# Nanobody variants against an HxlR-like helix-turn-helix protein

The target was an HxlR-like helix-turn-helix family protein from Pseudomonadota: MSITKQFPGSPIERALGVISGRGKMLLIYVLLEGPKRIAEFEQQIPGLSQKVLIQQLRQLEEHGLINRQRCDDAPRRVEYVLTPLGLSLKPMIASLYEWGQQHAHELGEGEMLLPFGMIVYRPGTAIH

The starting nanobody, numbered sequentially along its chain: QGQLVESGGGLVQPGGSLRLSCADAGSFFFFAHLGWYRQAPGKERELVARISVLRYTDYADFVKGRFTISRDNAKSTLYLQMNSLKPEDTAMYYCAKRFMGYSGRHETYWGQGTRVTVSA

Computed backbone of the complex, before any changes:
């Protein structure tokens, strides 16, 4: 008889397990503007497939970070909103944003990342 | 929370250009959906342009490519570059920021406006 062991992670590893990947935090960042429909996510994040978007939203919902609700102006349509738990990530997003902005030169010249792993190089970046 | 202050308005001839600025002394700028609105005498306030946190832009139909909205999150400043101005663009121009507050409710903050006059 074998026993499967799971080591409890640190609170940091628990948090990363919920928010890991650039896509999930980016979706939460967009939701800090307010409720969003699927089409609005697609509009704001070019190149994001609907399949990937729905998968990420389901994972966020499974972790209790977002909910679906009916639209005020179209009750048959749904929109996504942050839960109180999802909204509690706002200070973390702020810190990540500010750190990334403050250290952009130290982390790499002209770095501009698109969602889900795409990279765009800015014109006029530093030359060695 | 926070005070939005518009500037850059003035008197301009038809076909001229103006650049409006909106400085945010408050918090939550880079979390906010930002917008420019205008109100002409005797009319309701109407959307001119808006820009998301990811810099996705949306313009009213009457803009027809003449205006460009942009944001500088490092300086907490929103801009509206207005080209090919027409007398119909004469209005008070307001900036707004909208975000989800701590309570989970939408909060919208307005500036006091800057006047744009396009003389015929």
């Amino acid at each position: 008889m074998s026993i499967t062991k799971q080591f409890p992670g640190s609170p940091i590893e628990r948090a990363l397990g919920v928010i890991s990947g650039r896509g999930k935090m980016l979706l939460i960042y967009v939701l800090l503007e307010g409720p969003k429909r699927i089409a609005e996510f697609e509009q704001q994040i070019p190149g994001l497939s609907q399949k990937v978007l729905i998968q990420q939203l389901r994972q966020l919902e499974e972790h209790g970070l977002i909910n679906r609700q009916r639209c005020d102006d179209a009750p048959r349509r749904v929109e996504y909103v942050l839960t109180p738990l999802g909204l509690s990530l706002k200070p973390m997003i702020a810190s990540l944003y500010e750190w990334g902005q403050q250290h952009a030169h130290e982390l790499g010249e002209g770095e501009m990342l698109l969602p889900f792993g795409m990279i765009v190089y800015r014109p006029g970046t530093a030359i060695h | 929370q926070g005070q939005l202050v518009e500037s850059g308005g003035g008197l301009v001839q038809p076909g001229g250009s103006l650049r409006l600025s909106c400085a945010d002394a408050g918090s939550f700028f880079f979390f906010a959906h930002l917008g420019w609105y205008r109100q002409a005498p005797g009319k309701e306030r109407e959307l001119v342009a808006r820009i998301s946190v990811l810099r996705y832009t949306d313009y009213a139909d009457f803009v027809k490519g003449r205006f460009t909205i942009s944001r500088d999150n490092a300086k907490s400043t929103l801009y509206l570059q207005m080209n090919s101005l027409k007398p119909e663009d004469t209005a008070m121009y307001y900036c707004a920021k909208r975000f989800m507050g701590y309570s989970g409710r939408h909060e919208t903050y307005w500036g006091q406006g800057t006047r744009v006059t396009v003389s015929a």

All structures and effects on binding described here came from computation, and none was measured.

1. Mutating binder tyrosine 56 to valine gave a variant that ranked worse than the starting design, which remained the reference. In CDR2, Tyr56 had rested against target Gln43 and Gln44, whereas the valine variant could not be placed reliably on the target. A short, branched side chain probably lacked the reach to cover these glutamines.

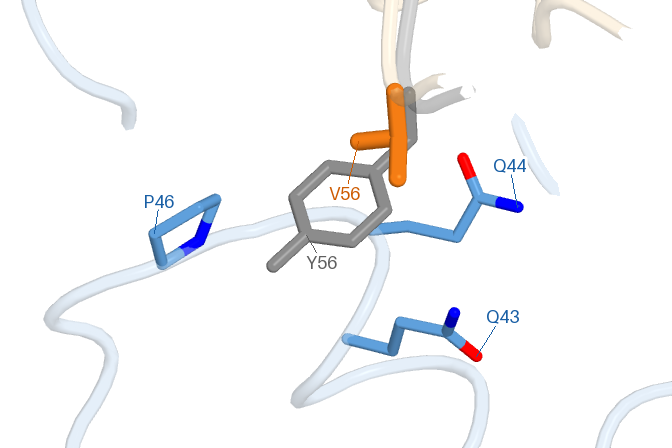
Tyrosine 56 to valine beside target Gln43, Gln44 and Pro46, with the old side chain gray, the new one orange and target residues blue. Dashes in these pictures mark polar contacts in a single prediction; the text counts only contacts that most of the models share.

2. Changing leucine 54 to aspartate and tyrosine 56 to glutamate, both in CDR2, was predicted to weaken binding greatly. Binder Leu54 had occupied a hydrophobic patch formed by target Tyr29, Val30 and Ile45, and no dependable complex emerged for the variant. Burying a carboxylate in that patch would be costly, although the effect could not be separated from the loss of Tyr56.

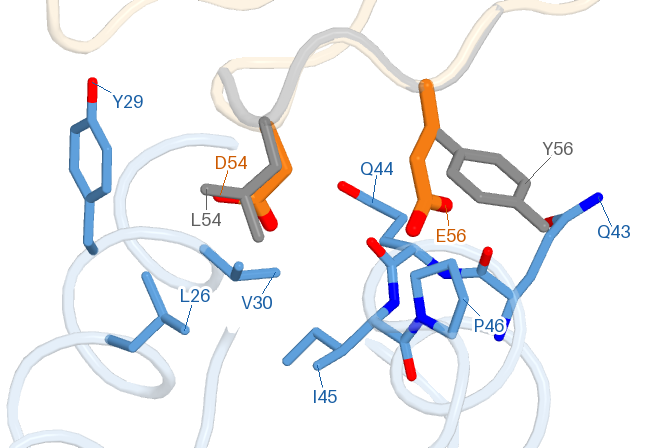
Leucine 54 to aspartate and tyrosine 56 to glutamate, overlaid on the reference pose near target Tyr29, Val30, Gln43, Gln44 and Ile45.

3. The CDR1 mutation of phenylalanine 31 to arginine ranked far worse. The ring had sat among target Tyr29, Leu32, Lys90, Ile93 and Ala94, and with arginine the binding mode became uncertain. This largely nonpolar site probably had little tolerance for a positive charge, especially beside a lysine.

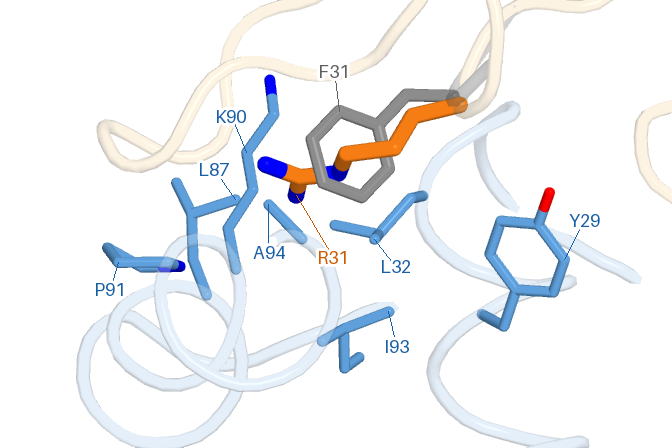
Phenylalanine 31 to arginine, overlaid on the reference pose among target Tyr29, Leu32, Lys90, Ile93 and Ala94.

4. Predicted binding weakened sharply when serine 52 to lysine was paired with glycine 101 to leucine. Ser52 in CDR2 had formed a hydrogen bond to target Gln44, while Gly101 in CDR3 had only grazed target Leu87. The variant yielded no reliable structure of the complex. Lysine may have crowded the serine's site, or leucine may have restricted a loop that needed glycine's flexibility.

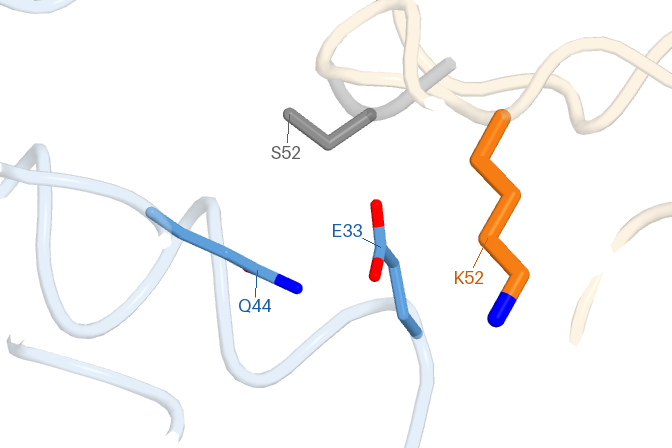
Serine 52 to lysine, shown with target Glu33 and Gln44.

5. A variant changing tyrosine 56 to arginine ranked far worse than the reference. The binder's tyrosine had lain along target Gln43 and Gln44, and no convincing arrangement was found with arginine. Since arginine has ample reach, length alone seemed insufficient here, and an uncharged side chain may have mattered too.

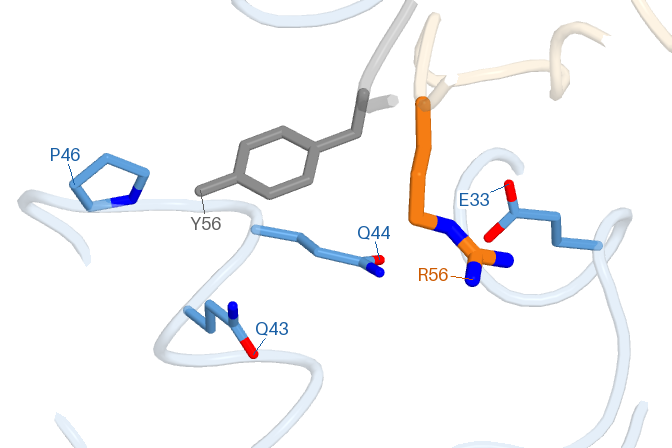
Tyrosine 56 to arginine, shown with target Glu33, Gln43, Gln44 and Pro46.

6. On its own, serine 52 to histidine was predicted to weaken binding severely. A ring replaced the small binder side chain that had hydrogen-bonded to target Gln44, and the nanobody no longer had a well-defined position. Together with variant 4, this suggested that position 52 had little spare room.

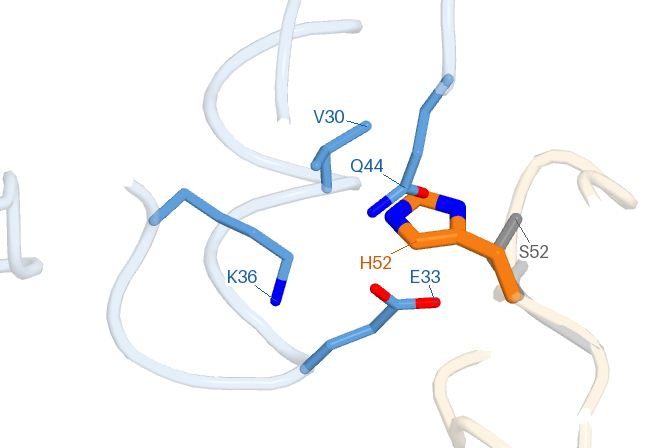
Serine 52 to histidine, overlaid on the reference pose near target Val30, Glu33, Lys36 and Gln44.

7. Two CDR1 mutations, phenylalanine 30 to lysine and histidine 33 to leucine, ranked better and were carried forward as the new reference. Binder Lys30 kept the backbone hydrogen bond to target Tyr29 and the packing against Ala94 and Tyr97, and it turned a simple contact with target Glu98 into a salt bridge. Binder Leu33 still touched target Glu33 but lacked histidine's hydrogen bond to it. The new charge pair was a plausible source of the gain, though neither mutation was tested alone.

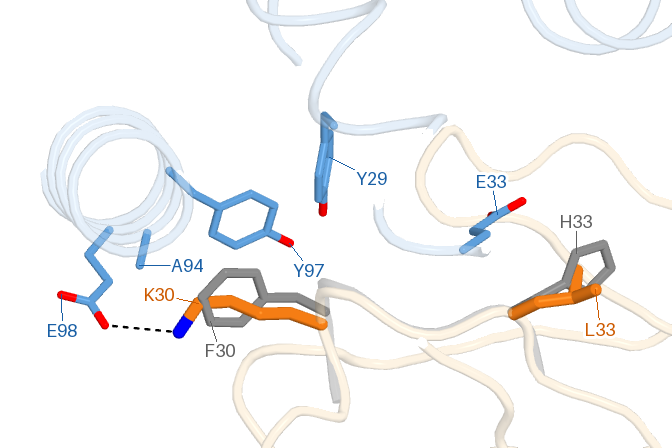
Phenylalanine 30 to lysine and histidine 33 to leucine, with target Tyr29, Glu33, Ala94, Tyr97 and Glu98.

8. With alanine 32 to arginine in CDR1, the design ranked far worse. Binder Ala32 had made only marginal contact with target Glu33, and the variant could not be positioned with confidence. That contact did not explain so large a loss, but a bulky, charged residue may have disturbed the loop beside binder Phe31.

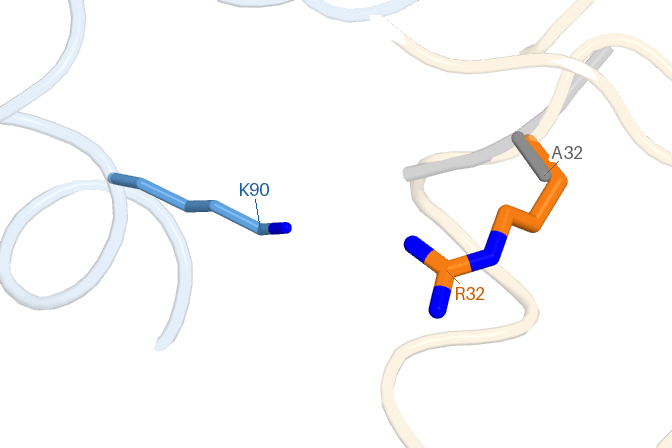
Alanine 32 to arginine, shown with target Lys90.

9. In CDR3, methionine 100 to valine plus histidine 106 to valine was predicted to strengthen binding greatly, and this variant became the reference. Binder Val100 retained both the packing and the backbone-to-backbone hydrogen bond with target Leu32. It exchanged a contact with target Gly34 for one with Leu87 and recovered a backbone hydrogen bond to Lys90 seen in the starting design. Binder Val106 lay against target Pro35, as histidine had, and binder Arg98 was no longer close to the like-charged target Lys36. Better hydrophobic fit and less repulsion may both have contributed, with the share of each mutation unresolved.

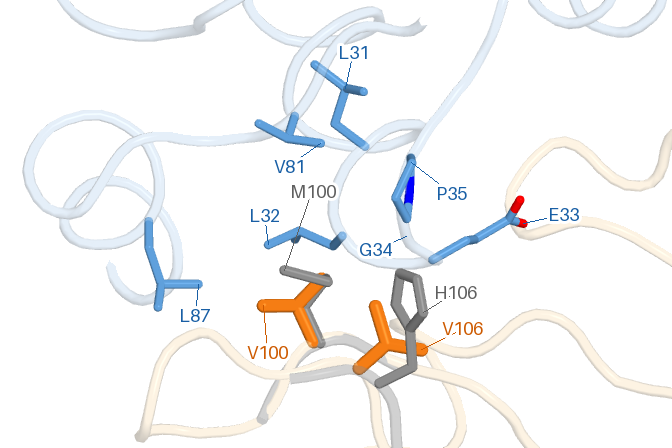
Methionine 100 to valine and histidine 106 to valine, with target Leu32, Gly34, Pro35 and Leu87.

10. Changing phenylalanine 28 to aspartate in CDR1 ranked better, and the mutation joined the reference. The phenylalanine had leaned on target Lys90, whereas aspartate made no persistent contact with the target. Binder Val100 also lost its hydrogen bond to that lysine, and binder Arg98 again approached target Lys36. The contacts therefore did not account for the gain, although aspartate may have suited an exposed position better than a hydrophobic ring.

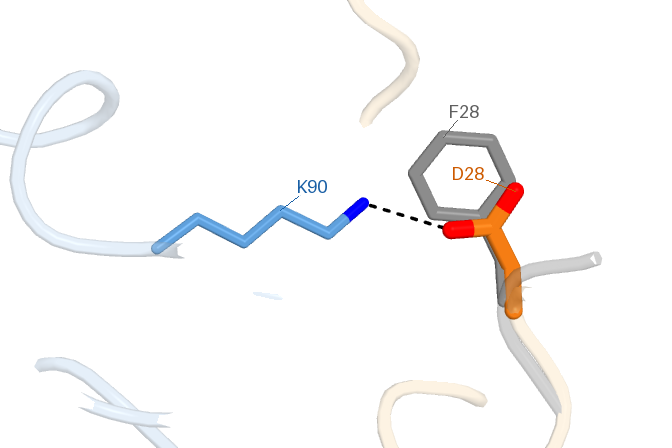
Phenylalanine 28 to aspartate, shown with target Lys90.

11. Combining leucine 33 to histidine with tyrosine 56 to glutamine left predicted binding about the same, so the reference was kept. Binder His33 regained its hydrogen bond to target Glu33, and binder Gln56 covered target Gln43 and Gln44 as tyrosine had. This fitted a preference for a fairly long, neutral residue at position 56, though opposing effects of the two mutations could have cancelled.

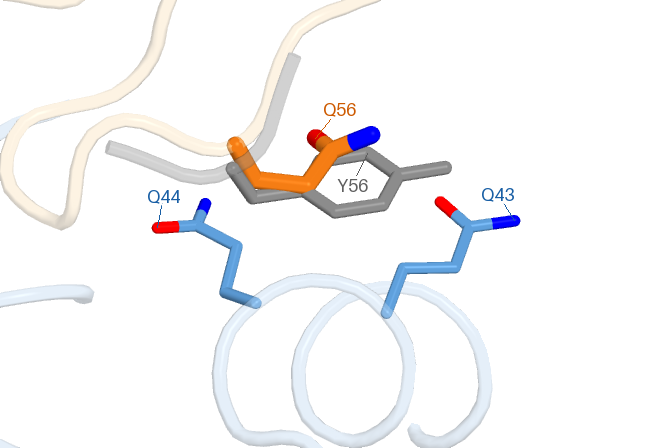
Tyrosine 56 to glutamine, shown with target Gln43 and Gln44.

12. Valine 53 to tyrosine in CDR2, together with tyrosine 102 to tryptophan in CDR3, ranked far worse. Binder Val53 had nestled against target Tyr29, Val30 and Glu33. Tyrosine kept the backbone hydrogen bond to Glu33 but packed against target Tyr29 and Tyr97. Nearby, binder Leu54 lost target Val30 and Ile45, and binder Ser52 lost its packing against Gln44, suggesting that the ring had displaced CDR2. Binder Trp102 reached target Lys90 and Pro91, where tyrosine had only brushed Leu87, and binder Val100 regained its bond to Lys90, but these additions apparently did not compensate.

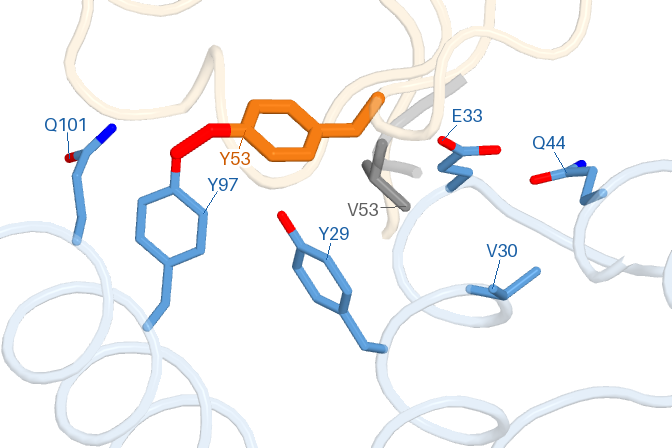
Valine 53 to tyrosine, shown with target Tyr29, Val30, Glu33, Gln44 and Tyr97.

13. Weaker binding was predicted for alanine 32 to serine combined with valine 53 to leucine. Binder Ser32, like alanine, scarcely met target Glu33, and binder Leu53 preserved valine's contacts. Its neighbor Leu54, however, traded target Ile45 for Leu26. Even modest extra bulk at position 53 may have shifted the loop, although an effect of the serine could not be excluded.

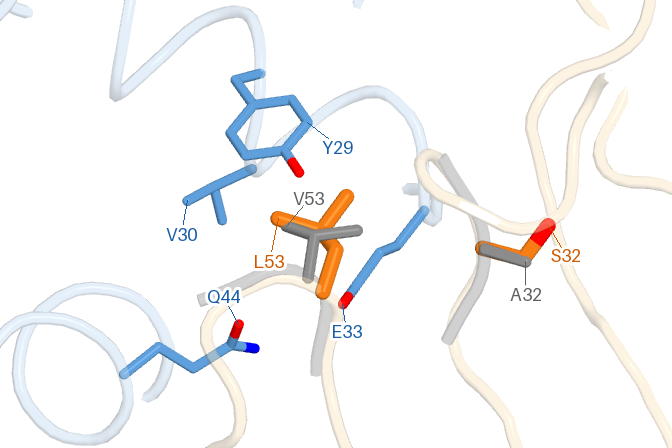
Valine 53 to leucine and alanine 32 to serine, with target Tyr29, Val30, Glu33 and Gln44.

14. The variant carrying lysine 30 to leucine and valine 53 to tyrosine ranked far worse. In the reference, binder Lys30 had bonded through its backbone to target Tyr29 and touched Ala94 and Tyr97, by now without the salt bridge. No trustworthy complex was obtained after mutation. Crowding of the valine's site at target Tyr29, Val30 and Glu33 would agree with variant 12, but losing the lysine may also have mattered.

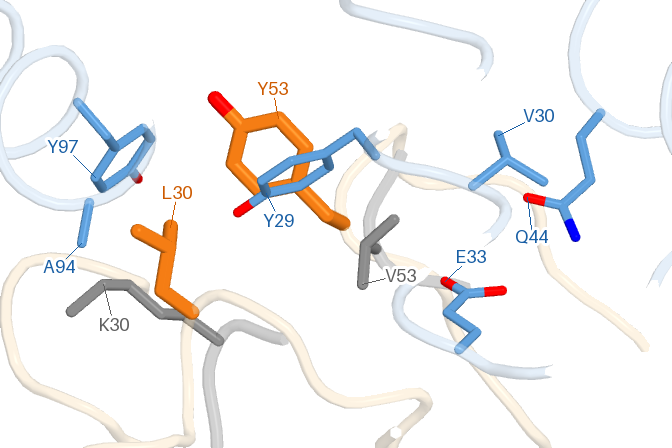
Valine 53 to tyrosine and lysine 30 to leucine, with target Tyr29, Val30, Glu33, Ala94 and Tyr97.

15. Valine 53 to lysine, paired with arginine 98 to phenylalanine in CDR3, was predicted to weaken binding greatly. Binder Lys53 gained a salt bridge with target Glu33 and a hydrogen bond to the backbone of Tyr29, but lost contact with Val30. Binder Phe98 removed the like-charge pairing with target Lys36 and only skimmed Glu33. Meanwhile, binder Leu54 came away from target Val30 and Ile45, and binder Val106 from target Pro35. The lost hydrophobic packing seemed to outweigh the improved charge pairing.

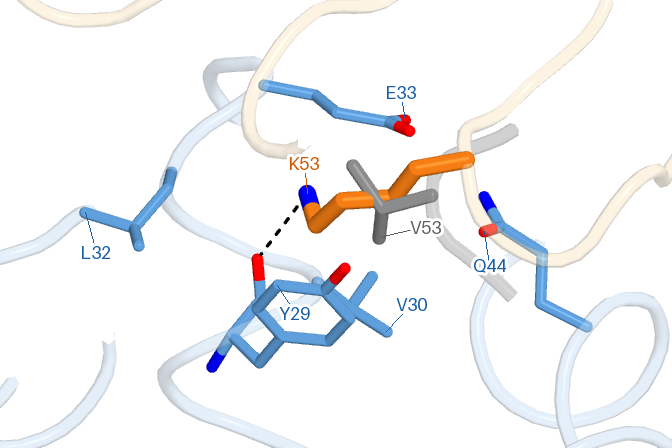
Valine 53 to lysine, shown with target Tyr29, Val30, Leu32, Glu33 and Gln44.

The best design overall was variant 10, which ranked far better than the start and had a confidently predicted interface. It carried phenylalanine 28 to aspartate, phenylalanine 30 to lysine, histidine 33 to leucine, methionine 100 to valine and histidine 106 to valine.

Its sequence: QGQLVESGGGLVQPGGSLRLSCADAGSDFKFALLGWYRQAPGKERELVARISVLRYTDYADFVKGRFTISRDNAKSTLYLQMNSLKPEDTAMYYCAKRFVGYSGRVETYWGQGTRVTVSA

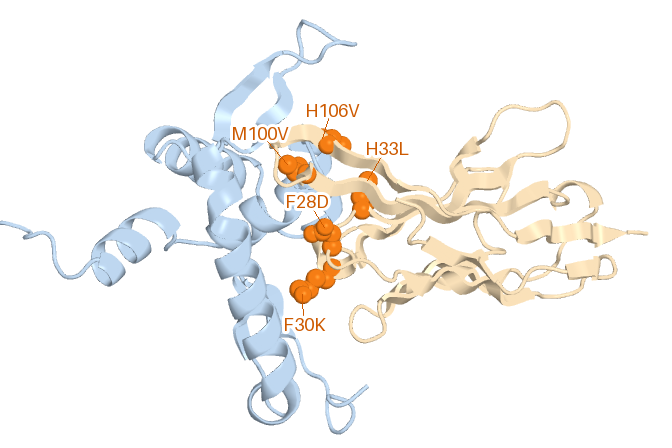
The whole final complex, with the target pale blue, the binder pale orange and side chains that differ from the start as orange spheres.

Against this target, the predictions favored closely fitted hydrophobic side chains at the heart of the interface. Binder Phe31 sat among target Tyr29, Leu32, Lys90 and Ala94, while binder Val53 and Leu54 together covered target Tyr29, Val30 and Ile45. Valines at binder positions 100 and 106 were favored as a pair, meeting target Leu32, Leu87 and Pro35. Backbone hydrogen bonds from binder positions 30, 53 and 100 supported this packing, as did a hydrogen bond from framework Asn73 to target Tyr97.

Around that core, the predictions favored a binder with a small serine at 52 facing target Gln44, a neutral residue with reach at 56 (tyrosine, or possibly glutamine), aspartate at 28, and lysine at 30 alongside leucine at 33. They disfavored variants that put charge at 31, 54 or 56, or added bulk at 32, 52 or 53, even when a larger side chain brought new contacts.